Fitting a small binder to a staphylococcal nuclear transport factor 2 family protein

The site on this Staphylococcus protein, a member of the nuclear transport factor 2 family, poses a mixed chemical problem. A strand edge offers backbone hydrogen bonds, the neighboring sheet displays aromatic and aliphatic side chains, and charged groups lie around them. A partner must cover the nonpolar surface while compensating any polar group it takes out of water.

Target sequence: MPYISLLNSWKNHDIKTIENMLDDNVVIYYFNDLGEAQQLNKSTLLSMLKKRMQQVQTNERLQWNFEIIHRATLNDQNMIIFYTYSYENPDYFKTKKTLITMTFKNNGVNENHQIKTIYITPNVKDITE

Starting binder, 63 residues: MKPPYVLKRKKDGGLEFINEGKKKVVLSSPEDLKKGKFSPFNAKNLSKEKLEKILKEVKKELK

Computed backbone of the complex, before any changes:
């Protein structure tokens, strides 16, 4: 289950495994404060993760929590929709969650290069009926 | 300052993703989600009436 390896690598700050799971041509969109989608490249995403991991090392209260919203598997493709957030960051007491949607394509061999698309939406308000 | 993004998790298992900054909504039914159909990047066109109703409900819930 490739999303399990991703989340475990994320929790353990294993940036190298995350890098190997990303396709070299991964398509990444980040939604800014104006509602606009900005395209990121792989190296920018990895730099953002490294910065956040360094912050967590100095304050463990900033550690990521993950909440799975949905998982879908269709043939050789997988999609996961999840939140990431931290309760201990004062900026996150307003229930500011980051919504992440990822797609994976199974290569039949290993978990390398399977992550094909990532949509990152920060500061999402969650409303559950 | 309120966030420009809302994700509403419906009782039937569907998702509504609202981009308030662009006045766009993505609707994914439970059937769509089972087929892996959800993309915050690609908004689905709705009737003006239905879109306005969704945005009104979101504004009420954010107060």
């Amino acid at each position: 289950m490739p999303y399990i390896s991703l989340l475990n690598s994320w929790k353990n700050h294993d940036i190298k495994t995350i890098e190997n799971m990303l396709d070299d041509n991964v398509v990444i969109y980040y939604f800014n404060d104006l509602g606009e989608a900005q395209q990121l490249n792989k190296s920018t995403l990895l730099s953002m993760l490294k910065k956040r991991m360094q912050q967590v090392q100095t304050n463990e209260r900033l550690q990521w929590n993950f909440e799975i919203i949905h998982r879908a598997t269709l043939n050789d493709q997988n999609m996961i929709i999840f939140y990431t957030y931290s309760y201990e960051n004062p900026d996150y007491f307003k229930t500011k969650k980051t919504l992440i949607t990822m797609t994976f394509k199974n290569n039949g061999v290993n978990e390398n290069h399977q992550i094909k698309t990532i949509y990152i939406t920060p500061n999402v308000k969650d409303i559950t009926e | 300052m309120k966030p420009p993004y809302v994700l509403k998790r419906k009782k039937d298992g569907g998702l509504e993703f609202i981009n308030e900054g662009k006045k766009k909504v993505v609707l994914s039914s439970p059937e769509d989600l089972k087929k892996g159909k959800f993309s915050p990047f690609n908004a689905k066109n709705l009737s003006k009436e239905k879109l306005e109703k969704i945005l009104k409900e979101v504004k009420k819930e954010l107060k």

All structures and binding effects here come from a prediction model, so they are plausible estimates rather than measurements.

The binder's first strand runs alongside target Lys125 to Glu129, and a later loop lies over the target's sheet. Each mutant is made from the template, meaning the best design so far, and compared with it. Mutations are always in the binder.

1. Phe41→Leu/Glu61→Gln alters a loop residue resting against target Tyr29, Phe31, Ala37 and Tyr119, and a helix residue touching target Ile127. The pair probably leaves the binder holding the target more tightly, as modelled, and the mutant becomes the template. Leu41 keeps the aromatic neighbors but not Ala37, while Gln61 still meets Ile127. Leucine may fit the rings better, or removing a negative charge may help near the target's acidic tail.

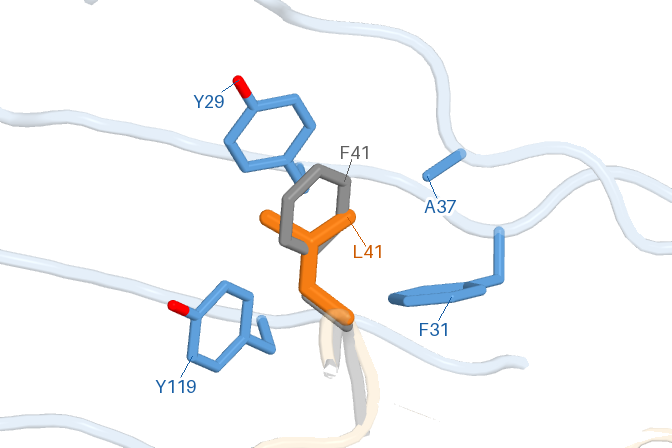
Phe41→Leu, with the old side chain gray, the new one orange, and target Tyr29, Phe31, Ala37 and Tyr119 blue. Dashes in these pictures mark polar contacts in a single prediction; the description keeps to bonds found in a majority of the models.

2. Arg9→Ser/Asn19→Trp replaces a first-strand arginine that forms salt bridges with target Glu67 and Asp126, and a second-strand asparagine hydrogen-bonded to the backbone of target Gly35. The predicted effect is strongly unfavorable for binding. No reliable arrangement of the complex emerges. Serine is presumably too short to reach the acids, and tryptophan may crowd Gly35.

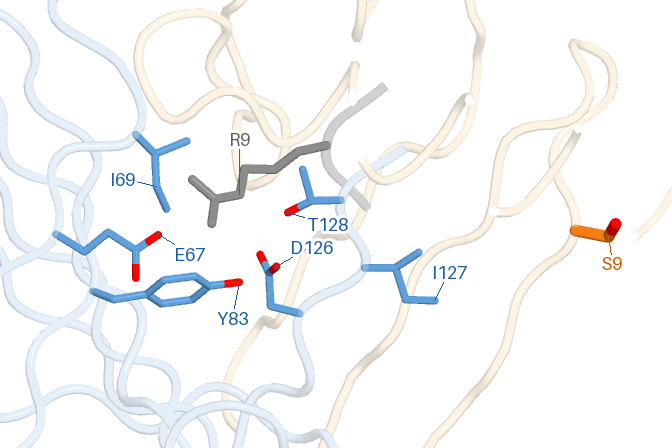
Arg9→Ser, overlaid on the earlier design's pose, near target Glu67 and Asp126.

3. Lys8→Asn/Ser39→Asn changes a strand lysine that touches target Ile127 and pairs with Glu129, and a loop serine hydrogen-bonded to target Tyr119. With both in place, binding is expected to stay about level with the template, which is retained. Asn8 hydrogen-bonds to Glu129 and Asn39 to Tyr119, so the amides appear to be adequate polar substitutes.

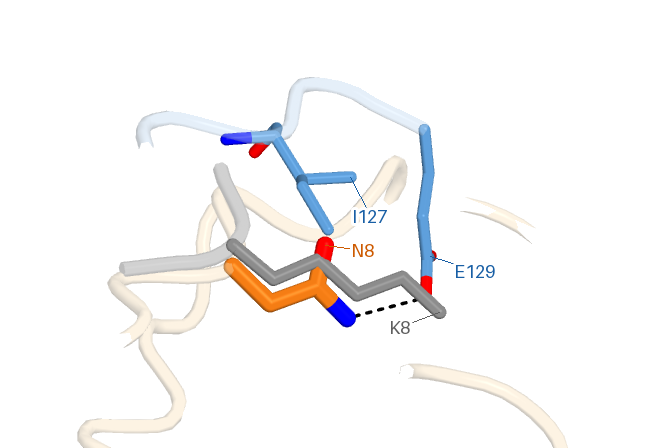
Lys8→Asn beside target Ile127 and Glu129.

4. Leu7→Trp/Lys22→His enlarges a strand residue seated against target Tyr83 and Leu99 and changes a loop residue lying on target Gly35 and Glu36. In this mutant, the computed interaction is greatly weakened, and the binder cannot be placed with confidence. Because the Leu7 backbone bonds to target Lys125 and Ile127, a bulky indole could pry the strands apart, although His22 may share the blame.

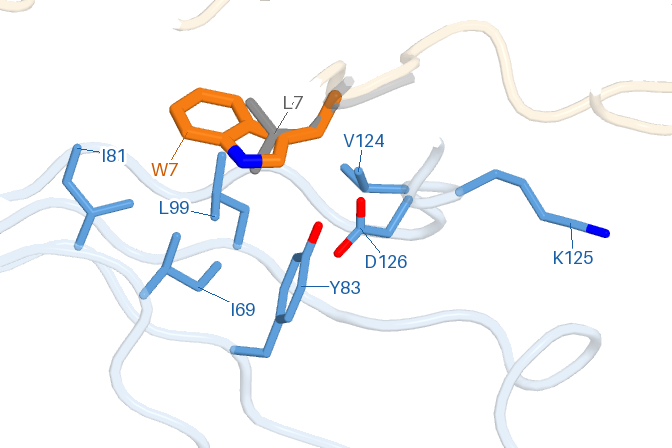
Leu7→Trp among target Ile69, Ile81, Tyr83 and Leu99.

5. Pro4→Val/Leu27→Glu/Lys37→Arg involves a loop proline and a third-strand leucine, neither in steady contact, and a loop lysine that grazes target Met79. The prediction is that the binder probably grips more tightly, and this becomes the template. Val4 brushes target Lys125, Glu27 finds no partner, and Arg37 still grazes Met79. Binder Lys2, Glu57 and Val58 gain contacts with target Asp33, Ile127 and Lys125, respectively, while binder Leu7 and Arg9 lose some. The benefit may be an indirect settling of the interface.

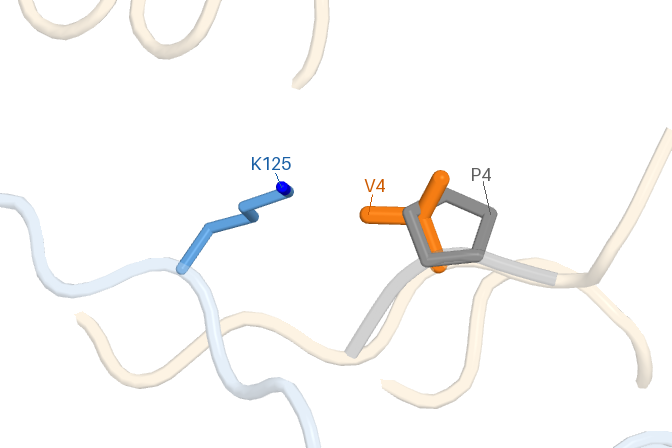
Pro4→Val near target Lys125.

6. Lys8→Asn/Gly21→Lys exchanges the lysine lying against target Ile127 and Glu129 and adds a side chain to a loop glycine with no lasting contact. The expected effect on binding is neutral, so the template stands. Asn8 keeps both neighbors, and Lys21 reaches target Leu34 and Gly35. That gain may be offset as binder Pro3 leaves Leu34 and binder Tyr5 loses its hydrogen bond to Gly35.

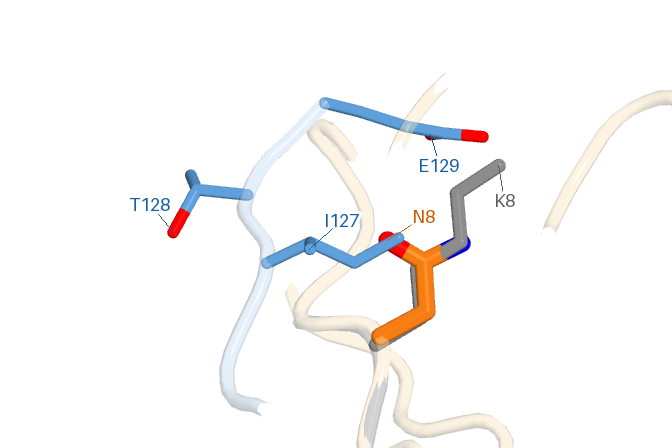
Lys8→Asn with target Ile127, Thr128 and Glu129.

7. Lys2→Phe/Lys63→Gln removes a charge near each end of the binder: Lys2 forms a salt bridge with target Asp33, and Lys63 skims target Phe93. Once both are changed, binding is expected to decrease relative to the template. Neither new residue holds a steady contact, and binder Pro3 leaves target Asp33 and Leu34. Loss of the ion pair is a plausible cause.

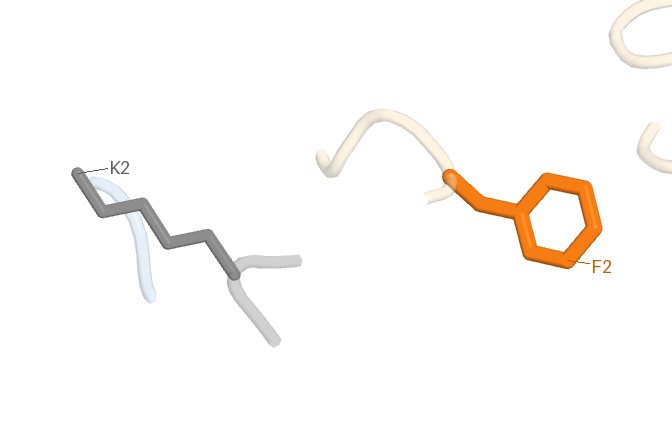
Lys2→Phe, with the old binder overlaid on the new pose and no target residue close enough to draw.

8. Leu15→Ile/Asn19→Asp modifies the second strand, where leucine touches target Ile69 and asparagine bonds to the backbone of target Gly35. In this mutant, the modelled interaction is much weaker. Ile15 only grazes target Ile81, Asp19 scarcely reaches Gly35, and binder Tyr5 loses its bonds to target Asn32 and Gly35. Both changes look conservative, but isoleucine branches closer to the backbone and aspartate lacks the amide's hydrogen-bond donor. Either difference could matter.

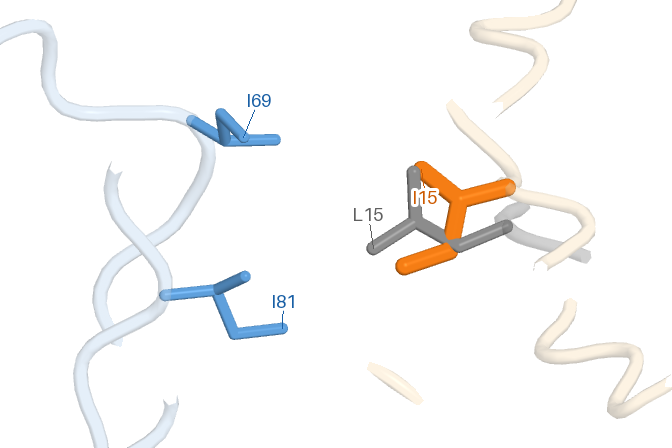
Leu15→Ile near target Ile69 and Ile81.

9. Arg9→Ala/Leu15→Lys changes the partner of target Glu67 and Asp126 together with the leucine against target Ile69. This probably leaves the binder far less tightly bound, and the prediction yields no trustworthy pose. Alanine cannot form salt bridges, and lysine brings a charge to a nonpolar patch, so both may contribute.

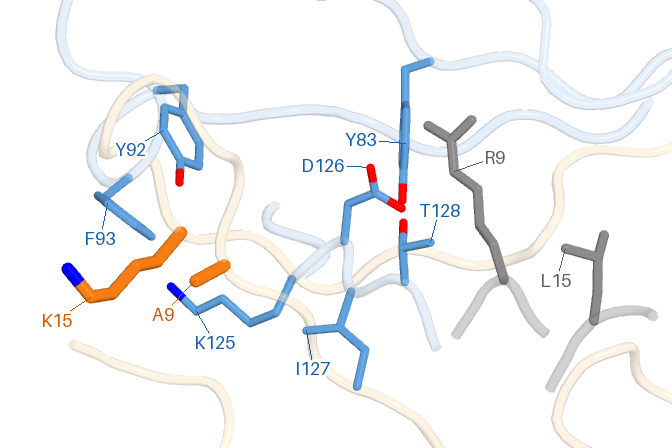
Arg9→Ala/Leu15→Lys, overlaid on the earlier design's pose, with target Tyr83, Asp126 and Thr128.

10. Lys22→Tyr/Gln61→Asn alters the loop contact with target Gly35 and Glu36, and a glutamine that now touches target Ile127 and bonds to the backbone of target Thr128. The computed effect is highly unfavorable for binding. Tyr22 keeps the same neighbors, but Asn61 loses the hydrogen bond and hardly reaches Ile127. Binder Glu57 and Val58 also lose contacts, suggesting that the shorter amide secures the last helix less well.

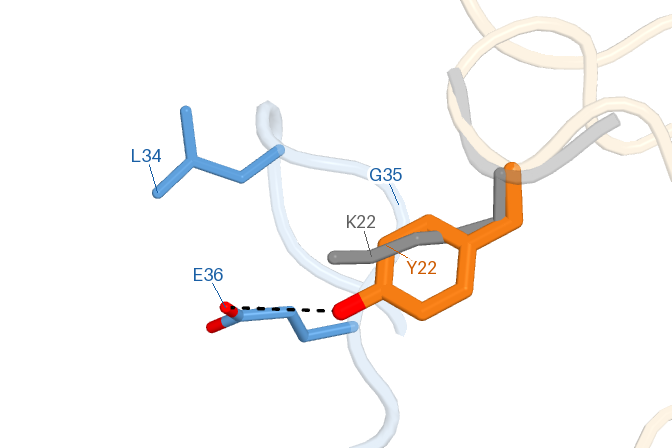
Lys22→Tyr beside target Leu34, Gly35 and Glu36.

11. Lys34→Ser/Lys35→His replaces first-helix lysines, the former lightly touching target His70 and Ala72, the latter target Leu74. With these substitutions, binding is expected to fall below that of the template. The light contacts persist, Ser34 also brushes target Thr73, and binder Leu7 regains target Tyr83. These contacts do not explain the decline.

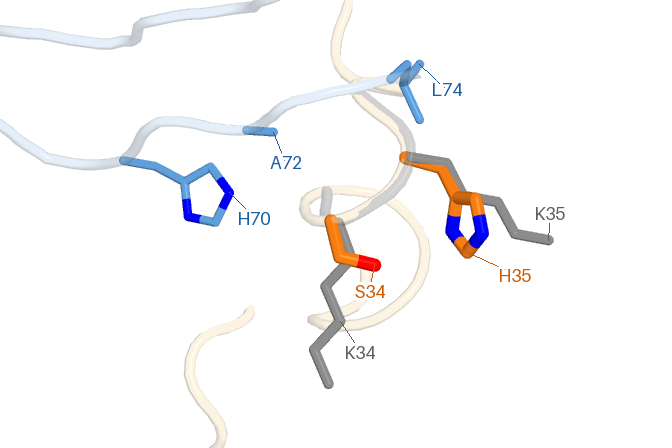
Lys34→Ser/Lys35→His near target His70, Ala72 and Leu74.

12. Ser39→Asn/Lys63→Gln revisits the serine bonded to target Tyr119 and the terminal lysine skimming target Phe93. In this mutant, the predicted interaction is strengthened, and both mutations are carried forward. Asn39 keeps the hydrogen bond and Gln63 has no stable partner, leaving no evident reason for the gain. Each appeared earlier in a rejected mutant, a reminder that a combination's result need not describe its parts.

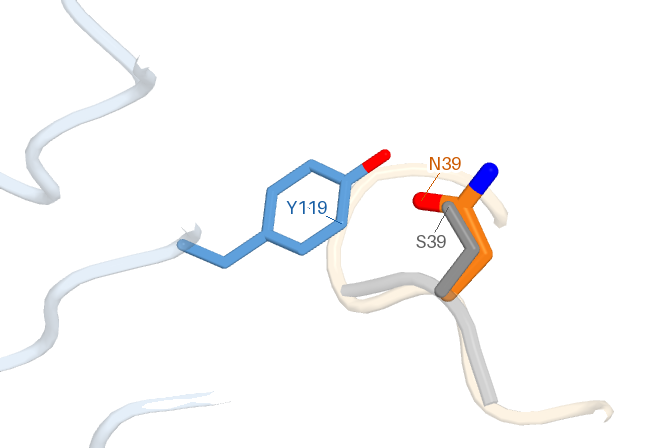
Ser39→Asn beside target Tyr119.

13. Glu16→Asp/Gly21→Lys changes a second-strand residue and a loop residue, neither steadily touching the target. The modelled binder probably holds less tightly. Lys21 again meets target Leu34 and Gly35, while binder Pro3 leaves target Asp33 and Gly35 and binder Leu7 leaves target Ile69. Since mutant 6 tolerates Lys21, suspicion falls on aspartate, generally a poorer strand former than glutamate.

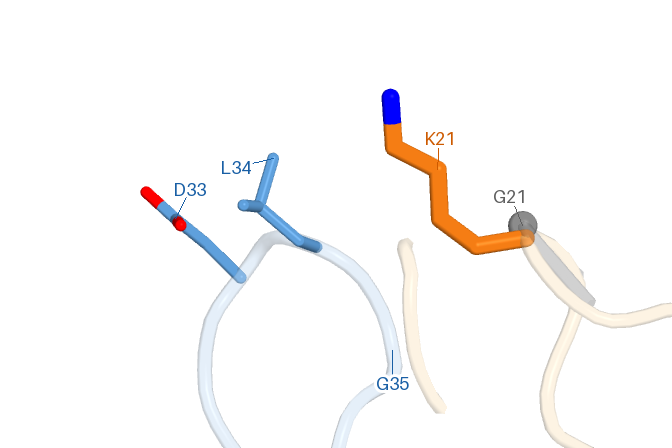
Gly21→Lys near target Asp33, Leu34 and Gly35.

14. Tyr5→Ser/Gly36→Leu/Gln61→Tyr spans the interface. The strand tyrosine lies against target Phe31, Thr121 and Val124 and bonds to the backbone of target Asn32. The loop glycine grazes target Ala72, Gln77 and Met79, and the glutamine engages target Ile127 and Thr128. The predicted effect is severely unfavorable for binding, with no dependable placement of the binder. Losing the ring probably leaves a gap, though either enlarged residue could also clash.

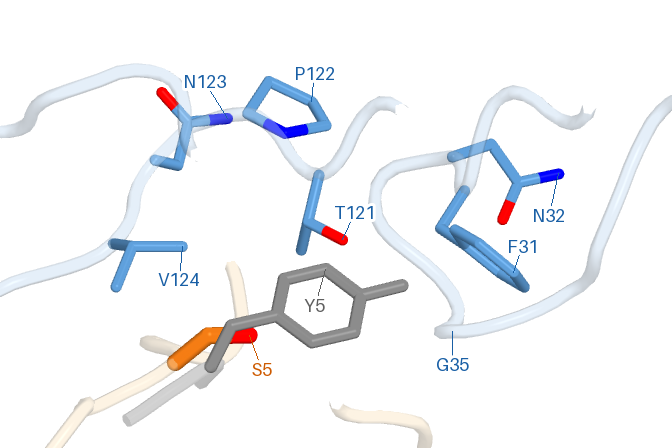
Tyr5→Ser among target Phe31, Asn32, Thr121 and Val124.

15. Pro3→His/Lys8→Arg/Lys10→Arg changes a loop proline lying along target Asp33 to Gly35 and two strand lysines, Lys8 against target Ile127 and Glu129, and Lys10 just reaching Glu129. Once all are made, binding is expected to remain about level, and the template is kept. Arg8 forms a salt bridge with Glu129, Arg10 stays marginal, and His3 retains only Asp33. Gain and loss may cancel.

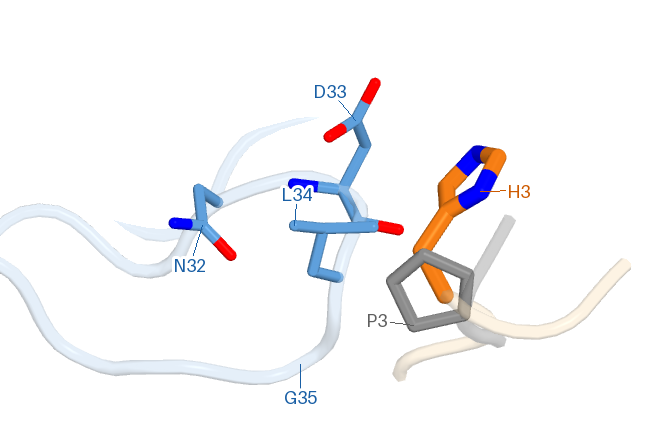
Pro3→His beside target Asp33, Leu34 and Gly35.

16. Gly21→Lys/Val25→Ile combines the loop substitution with one in the third strand, both at positions without lasting target contact. In this mutant, the computed interaction is preserved, and the template is unchanged. Ile25 finds no partner, and Lys21 meets target Leu34 and Gly35. Binder Pro3 and Leu7 lose the same contacts as in mutant 13, which further implicates Asp16 in that decline.

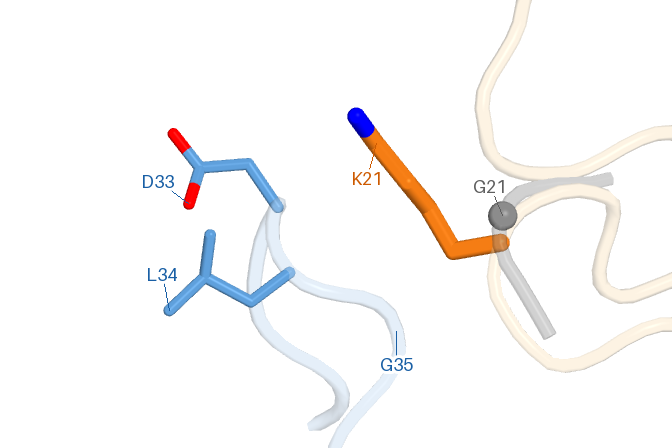
Gly21→Lys with target Asp33, Leu34 and Gly35.

17. Val4→Ala/Phe38→Ile/Leu41→Gln alters nonpolar loop residues. Valine touches target Lys125, phenylalanine covers target Met79, Ile81 and Thr101, and leucine meets target Tyr29, Phe31 and Tyr119. By prediction, the binder is probably held much less tightly. Ala4 and Gln41 lose steady contact, and Ile38 keeps only Ile81. Reduced burial of nonpolar surface is the likely cost, although it cannot be assigned to one position.

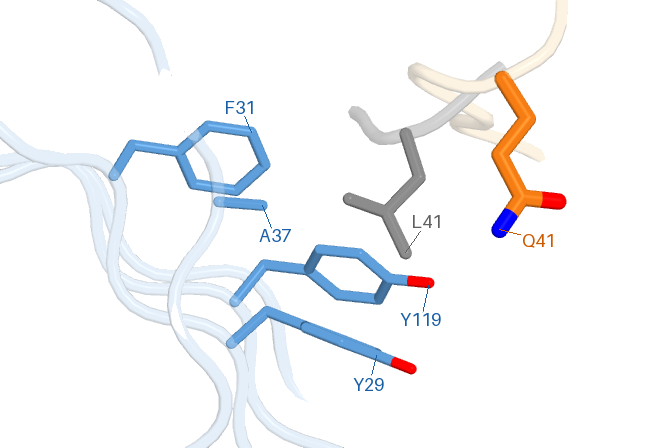
Leu41→Gln near target Tyr29, Phe31 and Tyr119.

18. Arg9→Glu/Leu41→Val reverses the charge facing target Glu67 and Asp126 and shortens the residue against target Tyr29, Phe31 and Tyr119. The expected effect is strongly unfavorable for binding, and the complex has no well-defined arrangement. Glutamate is presumably repelled by the acids, while valine may fall short of the rings.

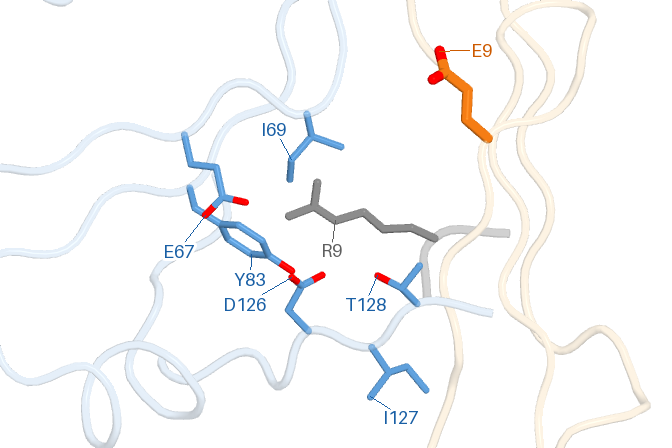
Arg9→Glu, overlaid on the earlier design's pose, near target Glu67 and Asp126.

The best design overall is mutant 12, which has a confidently modelled interface and is predicted to bind far better than the starting binder. It carries Pro4→Val/Leu27→Glu/Lys37→Arg/Ser39→Asn/Phe41→Leu/Glu61→Gln/Lys63→Gln.

Final sequence: MKPVYVLKRKKDGGLEFINEGKKKVVESSPEDLKKGRFNPLNAKNLSKEKLEKILKEVKKQLQ

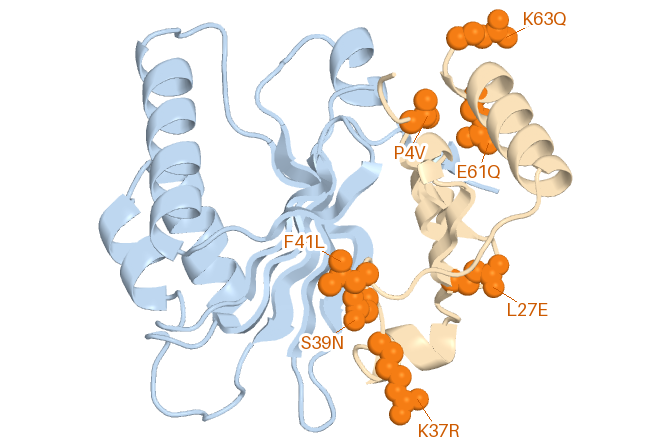
The final complex, with the target pale blue, the binder pale orange, and side chains that differ from the start as orange spheres.

The predictions favor a binder strand whose backbone pairs with target Lys125, Ile127 and Glu129. That strand carries an aromatic Tyr5 against target Phe31, Thr121 and Val124, a medium-sized aliphatic Leu7 against target Ile69, Tyr83 and Leu99, and a long, positive Arg9 facing target Glu67 and Asp126. Binder Leu15, Phe17, Phe38, Pro40 and Leu41 extend the nonpolar cover across the sheet. Neutral amides suit the margins, where binder Asn19, Asn39 and Gln61 hydrogen-bond to target Gly35, Tyr119 and Thr128, respectively. Binder positions 8 and 21 appear more permissive.

Because every mutant combines changes, rules for single positions remain inferences. With that caution, the predictions favor designs that avoid removing or reversing the charge at binder position 9, crowding position 7, shrinking the rings at 5 and 38, placing charge at 15 or 19, or departing from leucine at 41 and glutamine at 61.